The target is a type II toxin-antitoxin system RelE/ParE family toxin from Polaribacter.

Target sequence: MEVVWTEESKKSLNEIYKTIFEKSPQNALMVFNELILLGDSLKNTTLEYSKDLIINDEAVRVVSKWSYKVIYKKTVNTIFILDLFDSRQDLDKLFVFKKRS

Starting nanobody, numbered sequentially along the chain: DVQLVESGGGVVQPGGSLRLSCVASGYTSGIVMMGWYRQAPGKEREKVAHILKFGTKNYADSAKGRFTISRDESKNTVYLQMNSLRPEDTAAYYCRARDGDTGRSYWGQGTLVTVSS

The two are predicted to dock like this:
Amino acid sequence: MEVVWTEESKKSLNEIYKTIFEKSPQNALMVFNELILLGDSLKNTTLEYSKDLIINDEAVRVVSKWSYKVIYKKTVNTIFILDLFDSRQDLDKLFVFKKRS
Amino acid sequence: DVQLVESGGGVVQPGGSLRLSCVASGYTSGIVMMGWYRQAPGKEREKVAHILKFGTKNYADSAKGRFTISRDESKNTVYLQMNSLRPEDTAAYYCRARDGDTGRSYWGQGTLVTVSS
């Protein structure tokens, strides 16, 4: 089982990093690393993280760490990390995602 | 542990170019950041540039527009392309890698860059 980070997920992680970096470069790197570890851990069937709601018929799932949401899709051999966002800072995005499903 | 070996330093005239290389070996799968730092004689070590696992790059103000950091993931090698070199770029250049699993940083032994006419 392999983990693939989509271009959108990399872009979103970059934006999270940059937002934190303005106040704390050390915290930015720490959060960046923890979200990578969370996403990469999804290849293991024994996950420590809580399961969240399936958003659509494509078997899209969500896991959380702190206020961050990691949106992923599991296929037979691959976990795709589709997007990330901070739920406390983007309530309209969260609302839009729910309308789409 | 991770080992880092820098190369590509040398003497160049103002306006010239150099490309530094840093090859990482050992247990490299946990590396989340690699970067270049420099220390001129009598000065403190300062960040020049870094590149994160997914390609996010940061540059010091002194490097922006002239230096480019890049990575060849298949060779565990990070590059610093330095263009339009100036005498104030003269320094020892050090490679750094950070392991995300342990939080440890590893440093190379440095490569000397001298910019003089």

Every structure and binding effect here is a computer prediction, not a measurement.

Is the F54V mutant of the binder likely to gain or lose affinity? It is predicted to lose a great deal. In the starting design, our baseline, F54 in CDR2 rests against target W5, K10, L13 and I36. With valine, no reliable complex emerges, perhaps because the small side chain cannot span that largely hydrophobic patch.

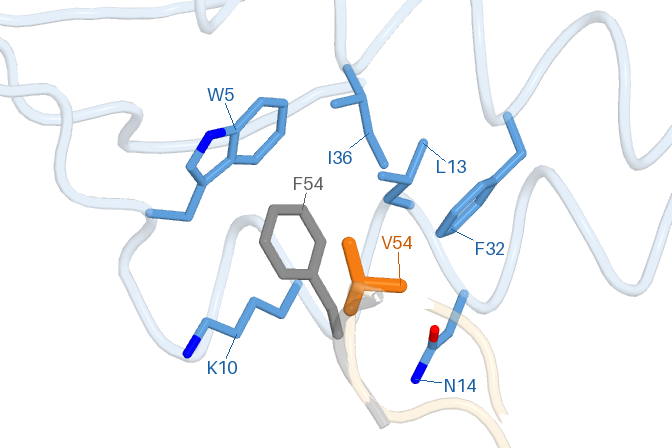
F54V beside target W5, K10, L13 and I36, with the old side chain gray, the new one orange and target residues blue. Each close-up shows one of several predicted models, with close polar atoms joined by dashes; a bond that most other predictions lack is treated as absent in the text.

Is the T56F mutant a stronger binder? Yes, it is predicted to be stronger. T56 in CDR2 hydrogen-bonds to target N14 and touches Y17, whereas phenylalanine lies against target K10 and N14. The ring's broader surface seems to outweigh the lost bond. T56F joins the baseline.

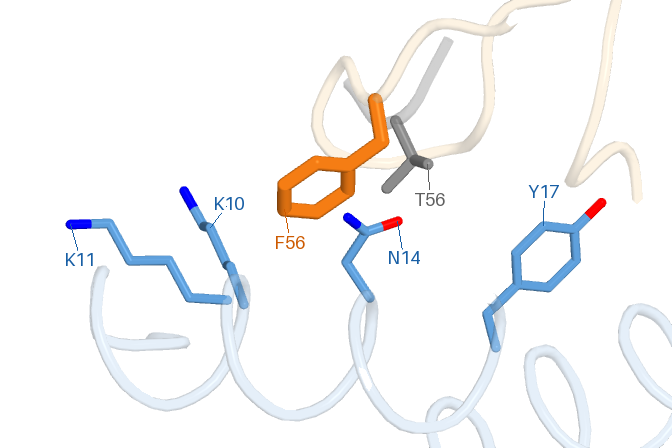
T56F beside target K10, N14 and Y17.

If we swap in G103R, does the binder hold the target any differently? Yes, it is modelled to hold on far better. G103 in CDR3 has no lasting contact, but arginine reaches target E34 and forms a salt bridge. Binder V32, H50 and N58 also gain packing against target I36, Y17 and F21, respectively, while F54 leaves I36. The new charge pair probably steadies the interface, and G103R is kept.

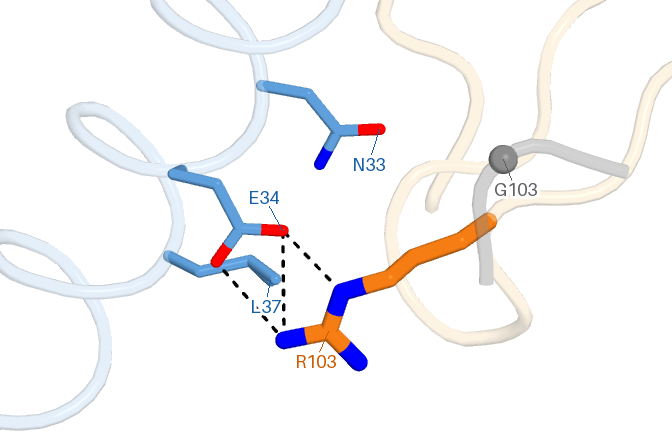
G103R near target N33, E34 and L37.

Would L52W disrupt binding? Yes, severe disruption is predicted. L52 in CDR2 nestles against target Y17 and F32, and the mutant cannot be placed with confidence. Tryptophan may be too bulky for the space beside these rings, so leucine stays.

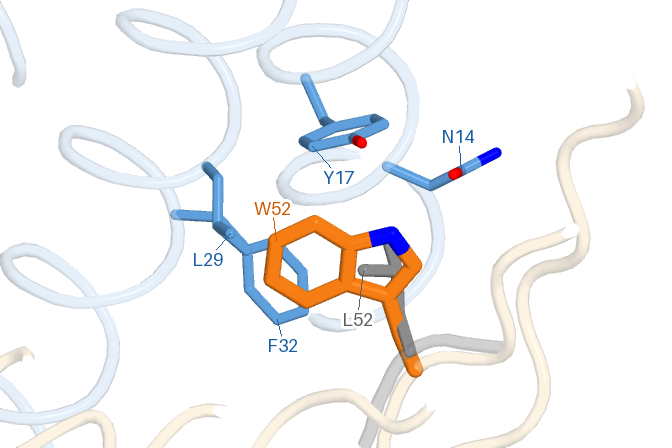
L52W among target N14, Y17, L29 and F32.

Is the R103Q mutant likely to gain or lose affinity? A large loss is expected. The salt bridge to target E34 disappears, and glutamine only grazes M30 and E34. Binder V32 and N58 lose packing, and R98 loses its hydrogen bond to target N33. Polarity alone apparently cannot replace the charge and reach of arginine, which stays.

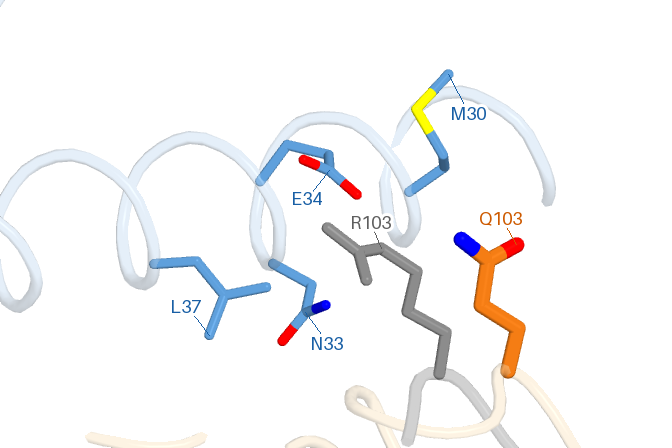
R103Q near target M30, N33 and E34.

Is the V32I mutant a stronger binder? No, it is predicted to bind about as well. Binder V32 in CDR1 touches target N33 and I36, and isoleucine's extra carbon also reaches target F32. That added contact brings no clear benefit, so the baseline keeps valine.

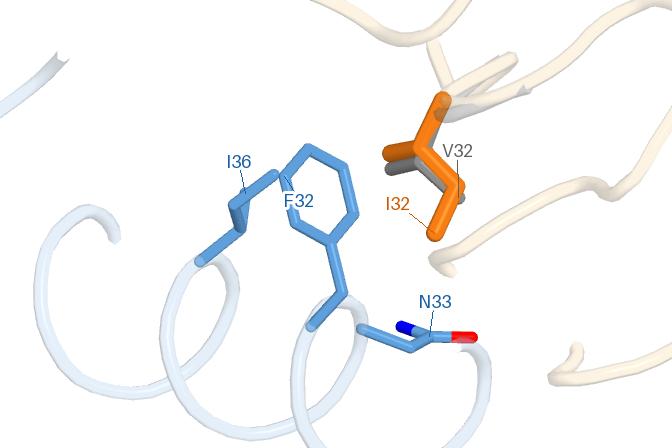
V32I beside target F32, N33 and I36.

If we swap in F54E, does the binder's grip change? Yes, its predicted hold is far weaker. The ring that covers target W5, K10 and L13 is gone, and no dependable pose remains. Although K10 offers a positive charge, glutamate probably pays too much to leave water for this greasy patch. The edit is dropped.

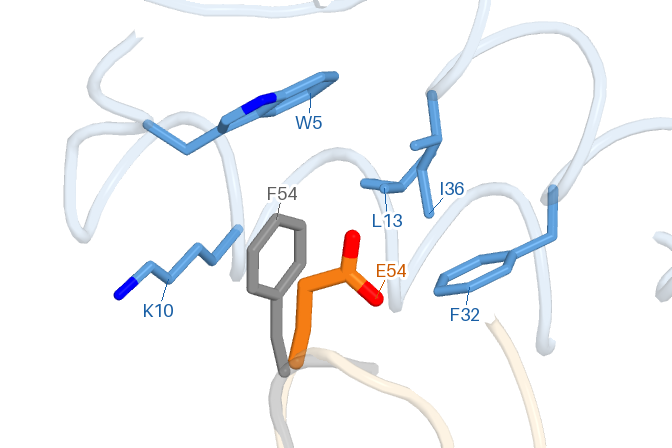
F54E beside target W5, K10 and L13.

Would F54Y, R98G and D101E together disrupt binding? Yes, computed binding suffers badly. In the baseline, F54 contacts target W5, K10 and L13. In CDR3, R98 lies against target L29 and hydrogen-bonds to N33, while D101 skims target L37. The mutant has no trustworthy pose. Burying a hydroxyl at 54 or removing the side chain at 98 could each hurt, but the effects cannot be separated, and none of the edits is kept.

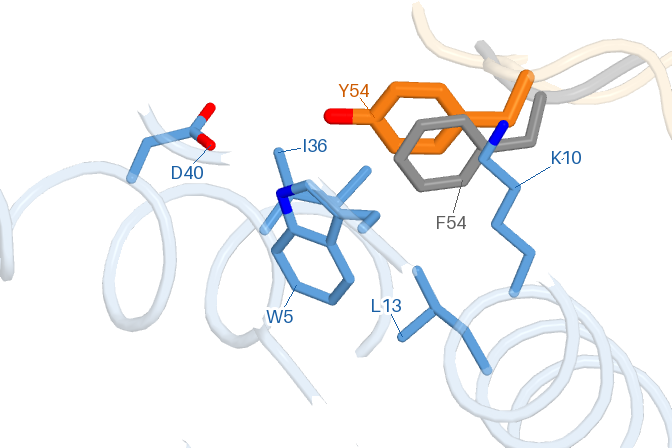
F54Y among target W5, K10, L13, I36 and D40.

Is the L52F mutant likely to gain or lose affinity? It is predicted to lose heavily. Leucine's fit against target Y17 and F32 again gives way to an uncertain complex. With both phenylalanine and tryptophan faring poorly, this site seems to need a compact aliphatic side chain. L52 stays.

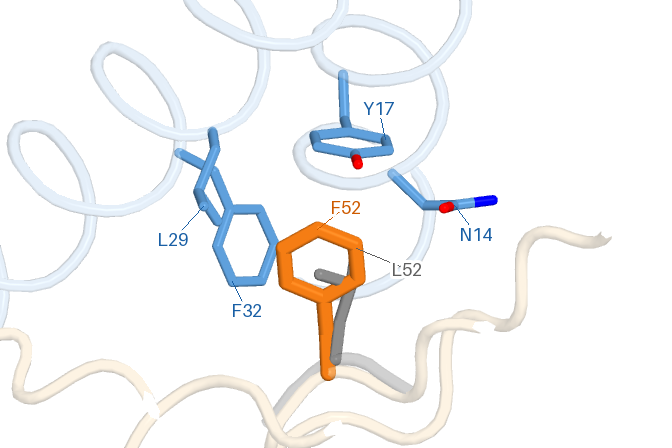
L52F beside target Y17 and F32.

Is the mutant with F56H, N58L and D101F a stronger binder? No, its predicted binding is about the same. Histidine at 56 keeps target N14 but loses K10. Leucine at 58 in CDR2 adds target Y17 to the existing F21 contact, and phenylalanine at 101 settles onto target L37. Gains and losses may cancel, or each may be small. The baseline is unchanged.

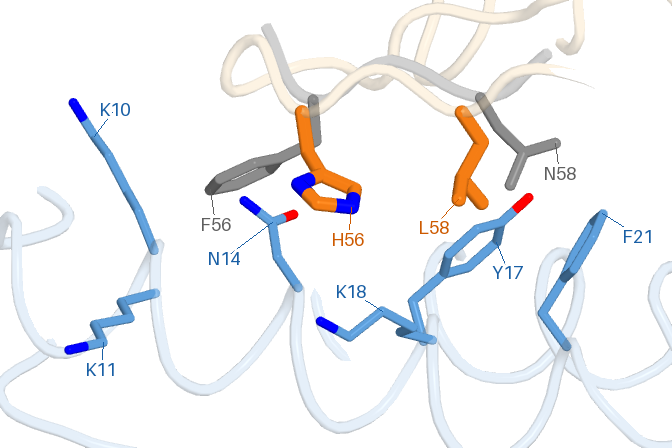
F56H and N58L near target K10, N14, Y17 and F21.

If we swap in V32I, G55N and N58Y, does the binder hold on differently? Yes, it is predicted to hold on better. Binder I32 adds target F32, while position 55 in CDR2 makes no stable contact before or after. Y58 keeps target F21, adds Y17 and hydrogen-bonds to N14. Tyrosine is a plausible contributor, since V32I alone changes little, but no mutant isolates N58Y. All three edits enter the baseline.

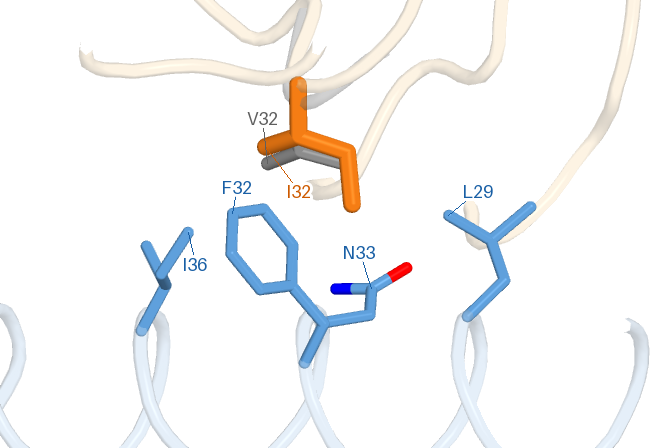
V32I among target L29, F32, N33 and I36.

Would K53N disrupt binding? Yes, modelled binding falls sharply. K53 in CDR2 lays its chain along target F32 and I36 and forms a salt bridge with D40. The shorter, neutral asparagine retains only F32. Binder I32 and F54 shift their contacts, and Y58 loses target F21. Lysine probably suits this spot by pairing a nonpolar stem with a charged tip, and it is retained.

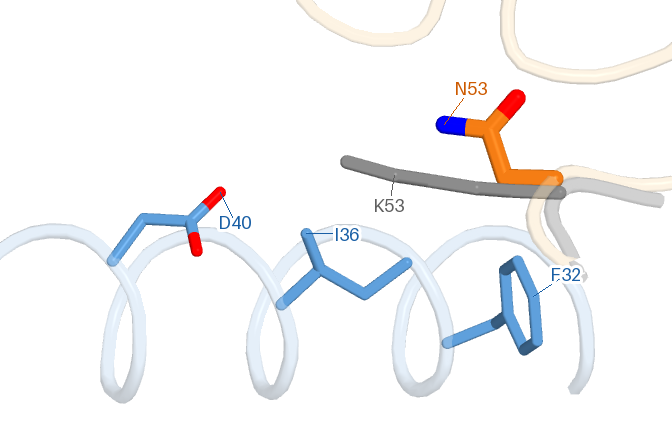
K53N beside target F32, I36 and D40.

Is the R96E mutant likely to gain or lose affinity? Likely neither, as predicted affinity holds. R96 in CDR3 only brushes target L29, and glutamate makes no persistent contact. Binder R98 loses its hydrogen bond to target N33, yet the charge reversal is tolerated, presumably because position 96 is peripheral. The edit is not adopted.

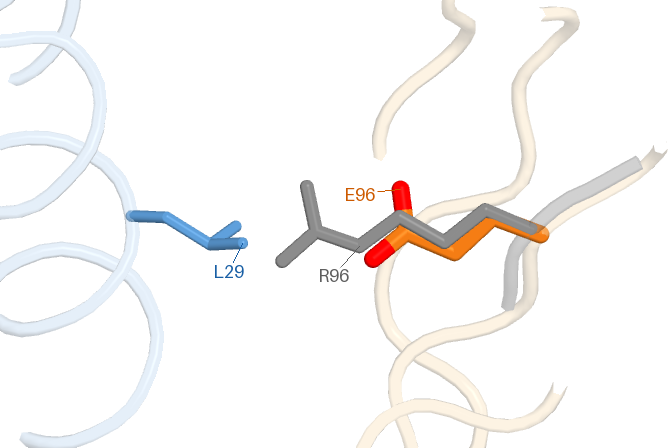
R96E near target L29.

Is the Y58L mutant a stronger binder? No, it is predicted to be weaker. Leucine keeps target Y17 and F21 and adds K18, but cannot hydrogen-bond to N14. Binder K47 picks up target F21 and E22, while K53 loses target I36. The new contacts apparently do not make up for tyrosine's ring and hydroxyl, so Y58 stays.

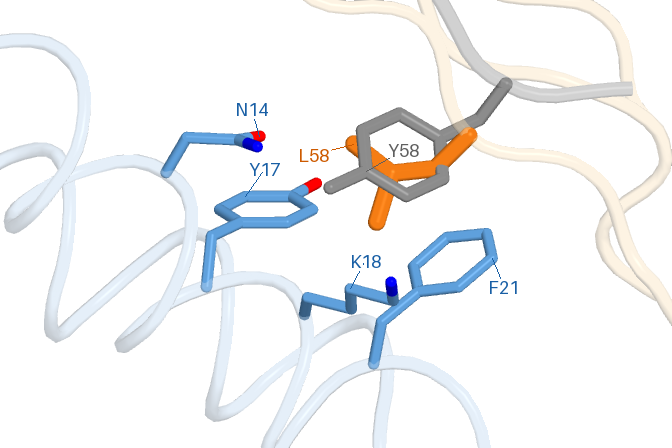
Y58L beside target N14, Y17, K18 and F21.

If we swap in D99E, does the binder hold on differently? Not really, as the computed hold is much as before. Either acid at this CDR3 position makes only glancing contact with target N33, which may be why extra length matters little. Binder R98 gains packing on target N33 as I32 loses target I36. The baseline keeps D99.

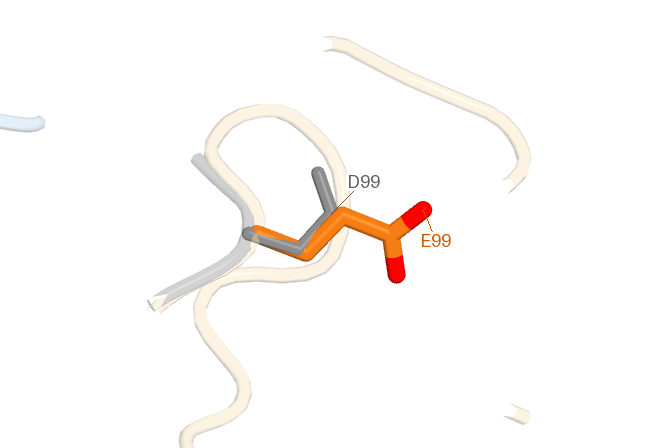
D99E, with no target residue close enough to be drawn.

Would I32L disrupt binding? Yes, a large loss is predicted. Leucine still meets target N33 and I36 but no longer target F32. Binder Y58 also loses target F21, and R98 its hydrogen bond to target N33. Valine does well without the F32 contact, so the likelier cause is shape: valine and isoleucine both branch next to the backbone, and leucine branches farther out. I32 stays.

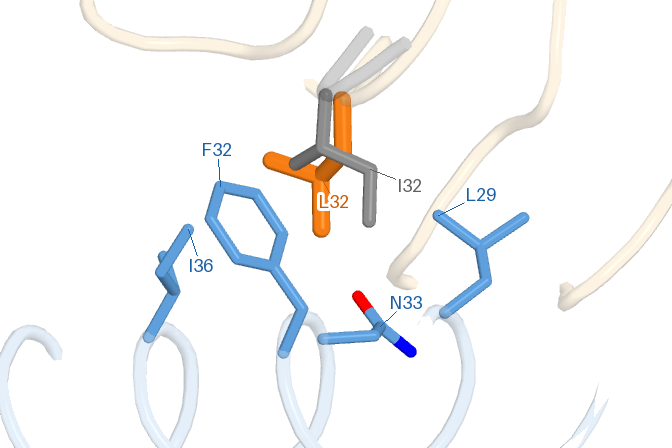
I32L beside target F32, N33 and I36.

Is the D101E mutant likely to gain or lose affinity? Probably neither, with affinity expected to hold. Both acids merely skim target L37, so the edit is left out. Its neutrality here suggests that the earlier loss with F54Y, R98G and D101E comes from one or both of the other edits.

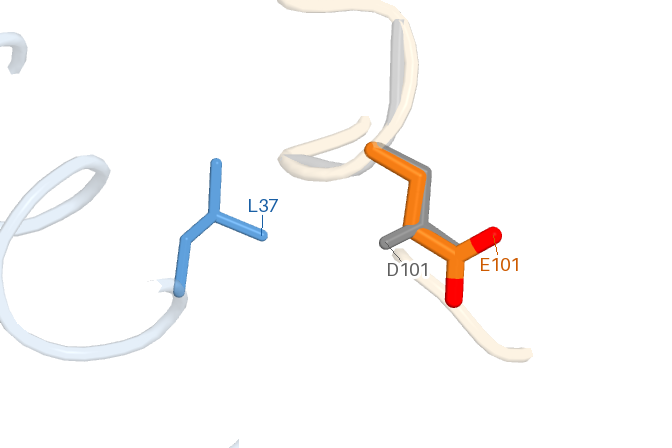
D101E near target L37.

Is the mutant with K53F, F56E and Y58V a stronger binder? No, it is predicted to be far weaker. F53 preserves packing on target F32 and I36 but forfeits the D40 salt bridge. E56 trades target K10 for a salt bridge with K18, and V58 retains only target F21. Binder K47 gains target F21 and P25. The loss fits the earlier results at 53 and 58, though no single edit can be blamed. All three are discarded.

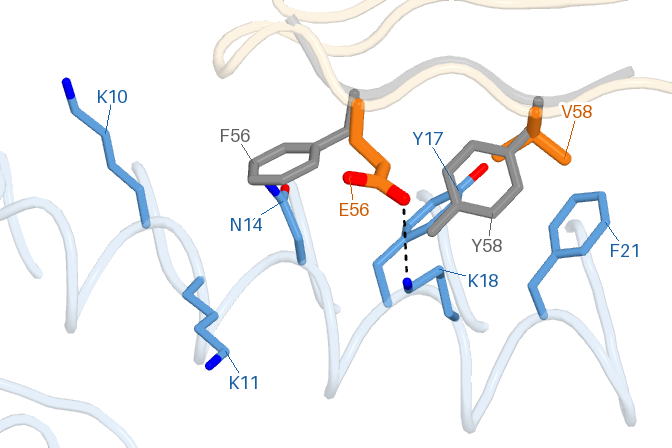
Y58V and F56E near target K10, N14, Y17, K18 and F21.

If we swap in H50F, does the binder's grip change? Yes, it is predicted to loosen. H50 in CDR2 hydrogen-bonds to target Y17 and leans on F21. Phenylalanine keeps the F21 contact but has no polar ring atom to make the bond, which probably explains the loss. Histidine stays.

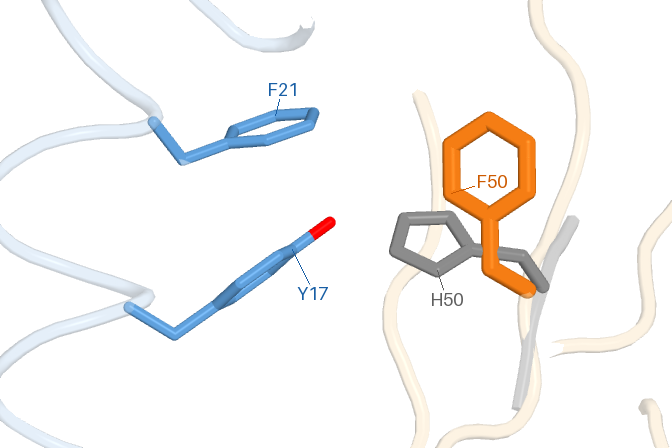
H50F beside target Y17 and F21.

The best design overall carries V32I, G55N, T56F, N58Y and G103R. Its interface is modelled with confidence, and it is predicted to bind far better than the start.

Final sequence: DVQLVESGGGVVQPGGSLRLSCVASGYTSGIIMMGWYRQAPGKEREKVAHILKFNFKYYADSAKGRFTISRDESKNTVYLQMNSLRPEDTAAYYCRARDGDTRRSYWGQGTLVTVSS

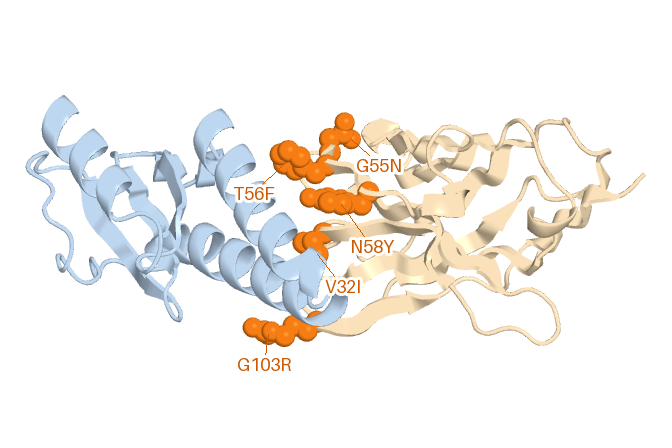
The whole final complex, with the target pale blue, the binder pale orange and side chains that differ from the start as orange spheres.

The predictions favor a binder that fits closely against the target's helical surface and pairs two of its acids with long, positive side chains: K53 with target D40, and R103 with target E34. CDR2 supplies much of the packing, with phenylalanine at 54 against target W5, K10 and L13, leucine at 52 against Y17 and F32, and phenylalanine at 56 against K10 and N14. Rings that can also hydrogen-bond are preferred at 50 and 58, where histidine meets target Y17 and tyrosine meets N14. Binder position 32 suits isoleucine or valine. Binder R98 and the backbone of G100 hydrogen-bond to target N33, though neither is tested alone.

The predictions argue against aromatic bulk at binder position 52, a small or acidic residue at 54, leucine at 32, neutral replacements at 53 or 103, and loss of the polar groups at 50 and 58. The edits tried at the lightly engaged positions 96, 99 and 101 offer little predicted gain.